The target is an ADF-H domain-containing protein from Allomyces macrogynus: MVWNALMYTAIKPELVDQYRELGKPDSPAVAIVVHWTDAGTFESVPVTTLDESTLPHNGCAYIVTRGGKNGDVFLTWTPPVAYERTRAAYLEHAPQLSGWLECYTPKLSRHVASTAKEALMLLL

The starting design is an 88-residue minibinder: NPPASEKTLDEFKKRLEELLKGPPDPAAMKKLLDDDEKKLSDEDIDRILDHAREIEREFEGNPELKDNVRQAKIFQDAMEARRAARNQ

Predicted complex (target, then binder):
Amino acid sequence: MVWNALMYTAIKPELVDQYRELGKPDSPAVAIVVHWTDAGTFESVPVTTLDESTLPHNGCAYIVTRGGKNGDVFLTWTPPVAYERTRAAYLEHAPQLSGWLECYTPKLSRHVASTAKEALMLLL
Amino acid sequence: NPPASEKTLDEFKKRLEELLKGPPDPAAMKKLLDDDEKKLSDEDIDRILDHAREIEREFEGNPELKDNVRQAKIFQDAMEARRAARNQ
């Protein structure tokens, strides 16, 4: 029996490739920004800048970094200005995404942040 | 590390079959991968990867099992990534 994507979201090959690339010493990317979509998928974008501009001002995201001061970090970004339903959805789906990434790097740490200061302290 | 016993390998292969034939379960996959990190030789890992490929091939002919194919590929890729890190 096959579970559909709405129950357990499999990560896309692009996200896996981006995560592996992020771990390389010559990676141009410094983080991956991931959004949960209405279609029940994780959509990811590698970014070359990690500062307050990386964090969505009016919405949630997952922010993934590797090899920083705190090791490999999976952050659920839930600012208070985001809709409560959206914040709840991101928190609910976080273990699905982080669980798959932990298959690759078992020491990935998981965090939740609602302010830019808190988020950047964890990610940098 | 020395080669794992045949019983140990058979148990690992059985756990892998149950994992890959079931619904996606990243926690179970992580646990299986964690269990191999310190116990298995490169030869044992090659045998397990071959077994994962056999399971994947069973799924590839059925479009209803596309998530199972993806799970099998993730296992293989994750195991190779962990082996590469171990051998550095």
């Amino acid at each position: 029996m096959v579970w559909n994507a709405l129950m357990y979201t499999a990560i896309k090959p692009e996200l896996v490739d981006q995560y592996r690339e992020l771990g390389k010493p010559d990676s141009p990317a410094v983080a991956i920004v991931v959004h949960w979509t209405d279609a029940g998928t994780f959509e990811s974008v590698p970014v070359t800048t990690l500062d307050e501009s990386t964090l969505p001002h009016n919405g949630c995201a997952y922010i993934v970094t590797r090899g920083g001061k705190n090791g490999d970090v999976f952050l659920t970004w839930t600012p208070p200005v985001a809709y409560e339903r959206t914040r709840a959805a991101y928190l609910e789906h976080a273990p699905q995404l982080s669980g798959w990434l932990e298959c690759y790097t078992p020491k990935l740490s998981r965090h939740v942040a609602s302010t830019a200061k808190e988020a950047l302290m964890l990610l940098l | 590390n020395p080669p794992a016993s045949e019983k140990t390998l058979d148990e690992f292969k059985k756990r892998l079959e149950e994992l890959l034939k079931g619904p996606p379960d990243p926690a179970a996959m992580k646990k299986l991968l964690d269990d191999d990190e310190k116990k298995l030789s490169d030869e044992d890992i090659d045998r397990i990867l071959d077994h994962a490929r056999e399971i994947e091939r069973e799924f590839e002919g059925n479009p209803e099992l596309k998530d199972n194919v993806r799970q099998a590929k993730i296992f293989q890729d994750a195991m190779e990534a962990r082996r590469a890190a171990r051998n550095q």

The site centres on a helical stretch of the target carrying G99, W100, E102, C103 and Y104. The binder meets it with P24 from a loop, P26, M29, K30 and L33 from helix 2, and I74, D77, A78 and R82 from helix 4. Binder D77 also forms a salt bridge with target R20, while binder R70 hydrogen-bonds to the backbone of target I11. All structures and binding changes here are computed predictions, not measurements. Each design is made from, and compared with, the best so far, called the template.

The E64→D variant has predicted binding about level with the starting design. The substitution shortens an acidic loop residue that has no steady target contact in either form. Elsewhere, binder D67 picks up target M7 and binder D77 loses its hydrogen bond to target Y104. The template stays.

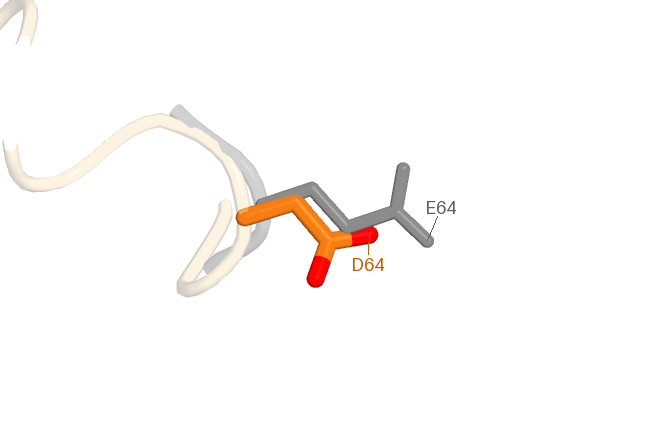
E64→D, with no target residue near enough to draw; close-ups show old side chains in gray, new ones in orange and target residues in blue. Here and below, any dashes link polar atoms that lie close in one sampled model; the text goes by what most predictions agree on, which may be fewer bonds.

K30→V + D67→N + D77→S is predicted to leave the binder better able to bind, and becomes the template. The pose shifts. Valine at 30 keeps target E102 and trades P106 for C103, which binder I74 now reaches too. Serine at 77 gives up the bridge to target R20 but still hydrogen-bonds to Y104, while position 67 remains marginal. Closer nonpolar packing around target C103 may help, though no substitution is tested alone.

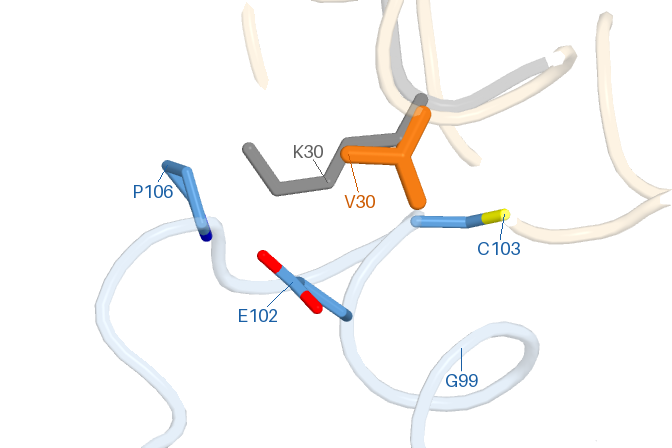
K30→V beside target G99, E102, C103 and P106.

For P24→F + P26→A + N67→D, the computed verdict is strongly detrimental, and no reliable complex emerges. In the template both prolines lie against target W100, and P26 also touches Q96 and G99. Their rings may supply both a compact packing surface and a stiff backbone at the start of helix 2.

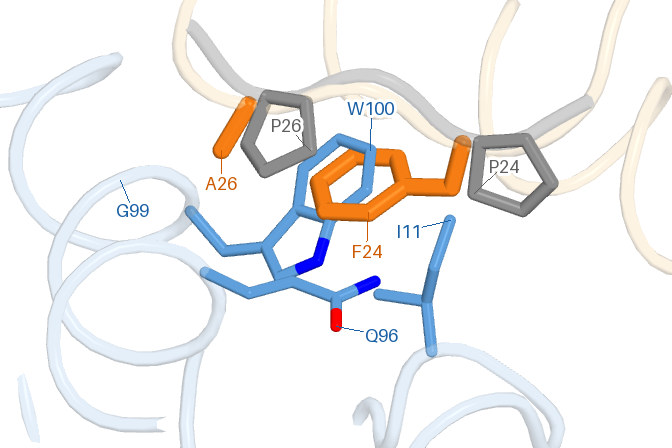
P26→A and P24→F overlaid on the template's pose, near target Q96, G99 and W100.

N67→L + R82→V makes the modelled binding much worse, again without a dependable pose. Binder N67 only grazes target T9, whereas R82 hydrogen-bonds to the backbone of target E102 and C103 and rests on P106. Valine's side chain cannot donate those bonds, making position 82 the likelier cause.

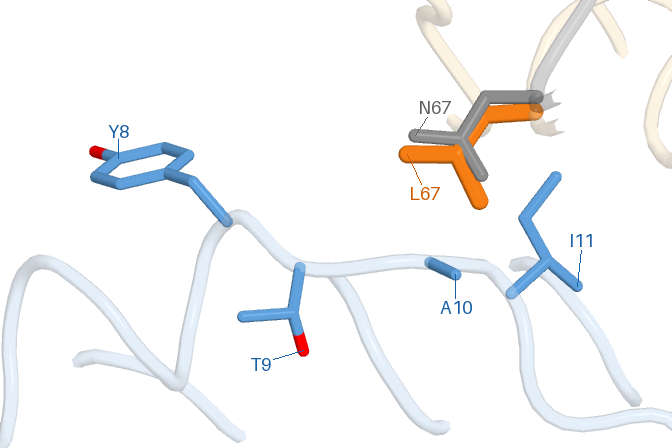
N67→L overlaid on the template's pose, beside target Y8, T9, A10 and I11.

One would expect N67→D + A81→D to bind far more tightly, and it becomes the template. Position 67 regains its original aspartate and just brushes target Y8 and A10. In helix 4, A81 has no steady contact, but D81 forms a salt bridge with target R20 and packs against Y104. Restoring a charge partner for that arginine, one turn along from 77, plausibly explains the gain, although the pair is not separated.

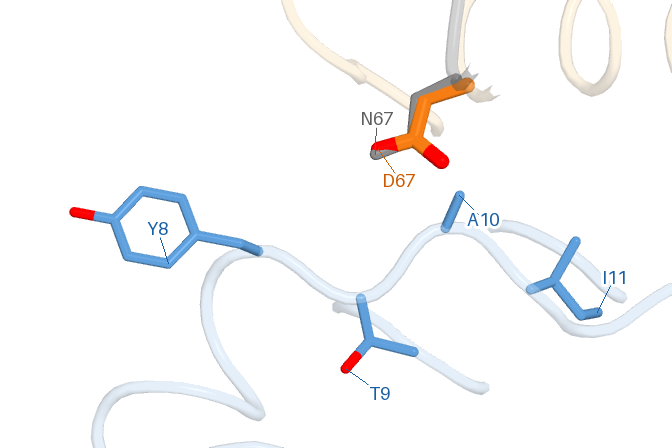
N67→D beside target Y8, T9, A10 and I11.

With I74→A + A78→G + R82→D, predicted binding is far weaker than the template's, and the binder cannot be placed with confidence. Binder I74 and A78 normally cover target C103 and Y104, with I74 also on W100. Trimming both removes nonpolar surface, glycine tends to loosen a helix, and aspartate cannot replace arginine's bonds to the target backbone. Any of these could contribute.

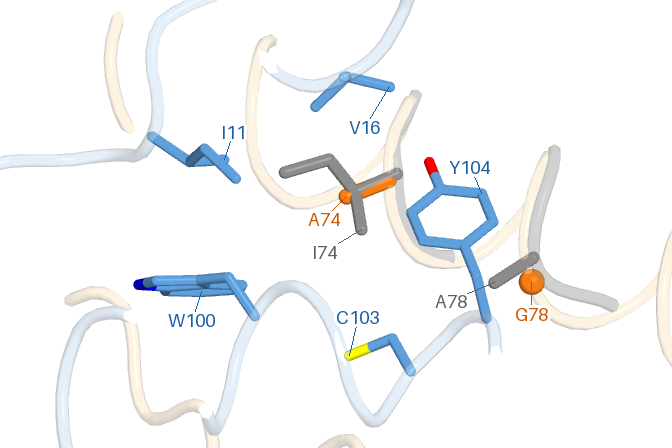
I74→A and A78→G overlaid on the template's pose, facing target W100, C103 and Y104.

P26→T + M29→Q + L33→Q is expected to leave the binder much less able to bind, and yields no trustworthy pose. The original residues form a nonpolar face on helix 2, with P26 and M29 on target W100, and M29 and L33 on C103. Polar replacements would probably be costly to bury there.

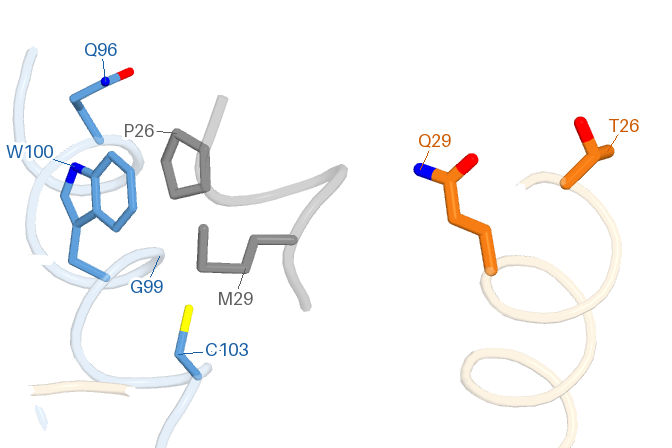
M29→Q and P26→T overlaid on the template's pose, near target G99, W100 and C103.

For G22→S, the prediction is favorable, and the substitution is carried into the template. Neither residue at this loop position touches the target steadily. However, binder P24 gains target M7 and binder R70 gains M7 and Y8, while binder P26 leaves Q96. The effect seems indirect: serine is less flexible than glycine and may settle the loop.

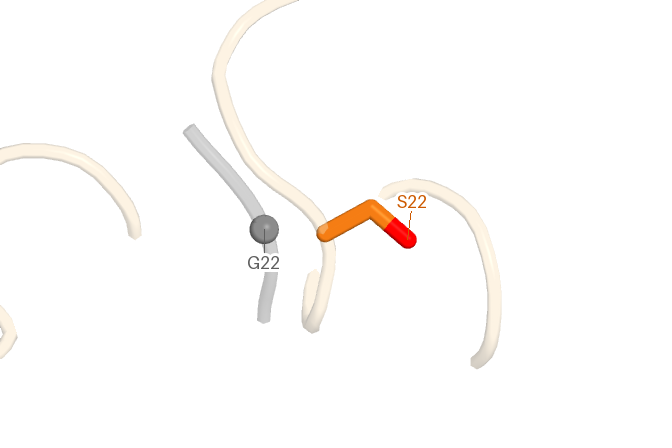
G22→S, with no target residue close enough to be drawn.

V30→Q + D34→H + R70→H makes predicted binding far worse, leaving the pose uncertain. Glutamine puts a polar group where valine meets target E102 and C103, while D34 has only a glancing contact with target P106 to lose. Histidine probably lacks the reach of R70, which lies along target M7, Y8 and P13 and bonds to the I11 backbone.

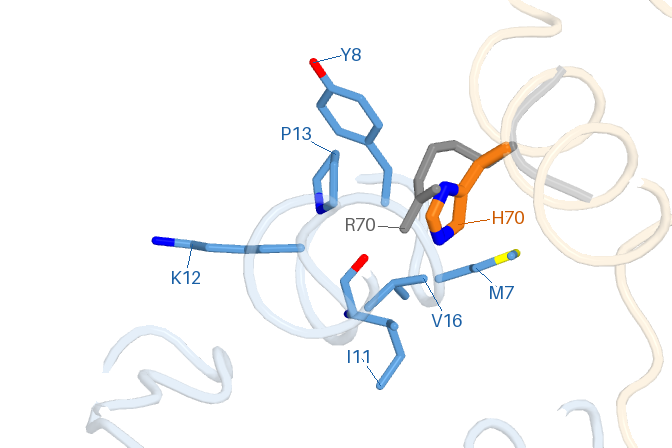
R70→H overlaid on the template's pose, near target M7, Y8, I11 and P13.

R70→E + A78→M would be expected to bind much more weakly than the template. Glutamate keeps only target P13, losing the I11 hydrogen bond. Methionine adds target W100 to alanine's contacts, but the pose shifts and binder I74 comes away from W100, C103 and Y104. New contacts with target V2, W3 and N4 evidently do not compensate. The bulkier residue at 78 may crowd out I74.

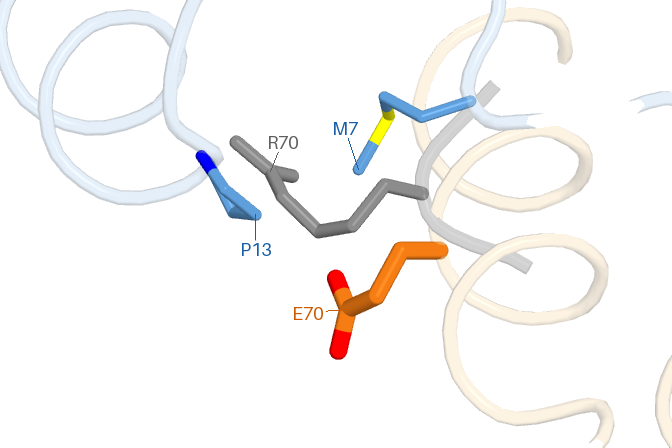
R70→E near target M7 and P13, with the old binder laid onto the new pose.

The D67→N + R70→E + S77→D variant has far weaker computed binding. In the current template, D67 packs on target A5 and M7 and hydrogen-bonds to the Y8 backbone; asparagine merely packs on Y8. Glutamate at 70 only skims target A10. Aspartate at 77 bridges to target R20 but gives up Y104, so that charge pair apparently cannot offset the combined losses.

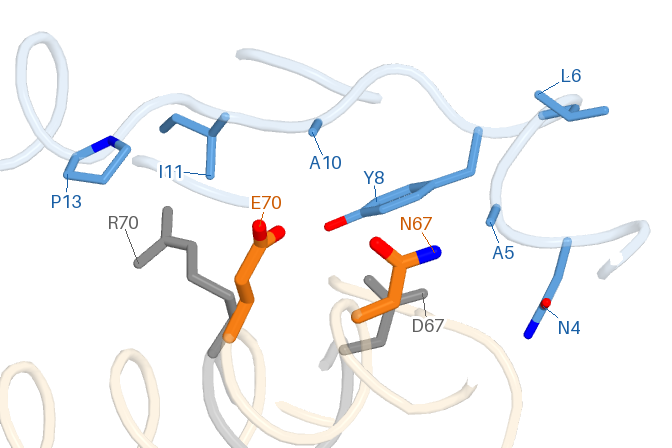
R70→E and D67→N near target A5, Y8, A10, I11 and P13.

I74→V is predicted to leave the binder less able to bind. Valine, one carbon smaller, still meets target W100, C103 and Y104 but no longer reaches M7, and binder R70 and Q71 lose M7 as well. This single substitution suggests that isoleucine's extra length helps join the two sides of the site.

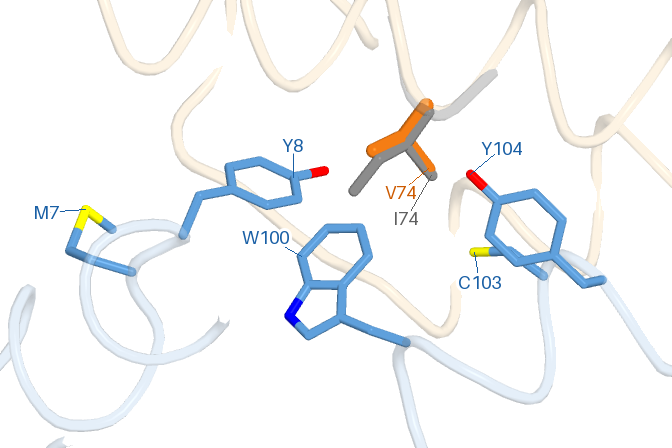
I74→V among target M7, Y8, W100, C103 and Y104.

For K66→R + D67→L, the modelled effect is detrimental. Arginine loses lysine's contact with target Y8. Leucine packs on target A5, Y8 and T9, but the Y8 backbone bond goes, and positions 24, 67 and 70 all lose target M7. Since L67 permits a pose here, R82→V looks more suspect in the earlier pairing with it.

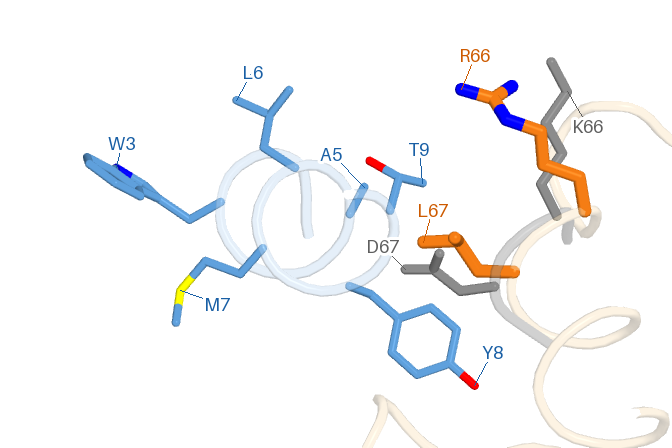
D67→L and K66→R beside target A5, M7, Y8 and T9.

D67→S + R70→D + I74→L makes predicted binding worse. Serine scarcely reaches target A5 and Y8. Aspartate at 70 forms a backbone hydrogen bond with target Y8 but loses I11 and P13, and leucine keeps target W100, C103 and Y104 while exchanging M7 for Y8. All three positions let go of M7, which may account for the decline.

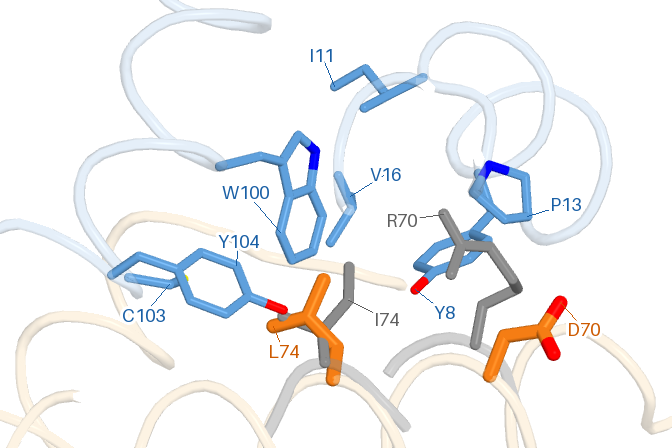
I74→L and R70→D near target Y8, I11, P13, W100 and Y104.

One would expect K66→L + R82→L to bind far more weakly, and no convincing pose is found. Binder K66 rests on target Y8, but the larger loss is probably R82. Target E102 and C103 lie near a helix end, where exposed backbone carbonyls welcome arginine's hydrogen bonds and gain little from leucine.

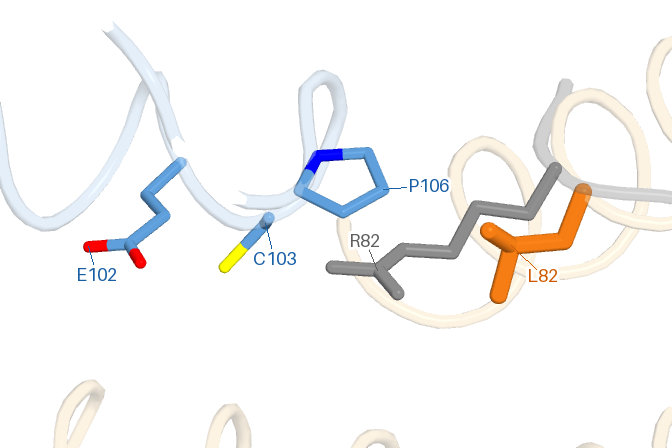
R82→L overlaid on the template's pose, beside target E102, C103 and P106.

For L33→F, predicted binding is weaker than the template's. Phenylalanine touches target C103 just as leucine does, but binder M29 loses target W100, and binder R70 and Q71 lose M7. The larger, rigid ring may disturb how the two helices sit.

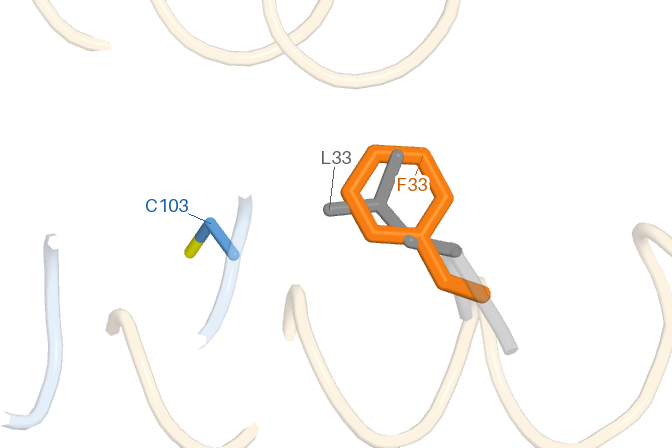
L33→F beside target C103.

The best design overall carries G22→S + K30→V + D77→S + A81→D, with position 67 back at aspartate. It is predicted to bind far better than the start, through a confidently modelled interface.

Its sequence is: NPPASEKTLDEFKKRLEELLKSPPDPAAMVKLLDDDEKKLSDEDIDRILDHAREIEREFEGNPELKDNVRQAKIFQSAMEDRRAARNQ

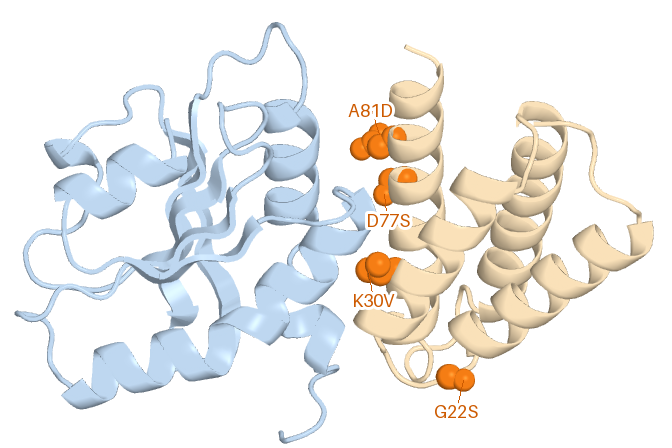
The final complex, with the target pale blue, the binder pale orange and side chains that differ from the start as orange spheres.

The predictions favor closely fitting nonpolar side chains over target W100, C103 and Y104: prolines at binder positions 24 and 26, then M29, V30, L33, I74 and a small A78. Around this core, they favor long hydrogen-bond donors, R70 and R82, for the target backbone at I11 and at E102 and C103. Acidic D81 pairs with target R20, small polar S77 bonds to Y104, and D67 bonds to the Y8 backbone. Serine at 22 appears to help indirectly, and contact with target M7 seems worth preserving.

The clearest things to avoid are shortening I74 to valine and enlarging L33 to phenylalanine, each tested alone. The predictions also disfavor polar residues on the nonpolar face of helix 2, bulk at 78 and replacing R70 or R82, though that evidence comes only from combined substitutions.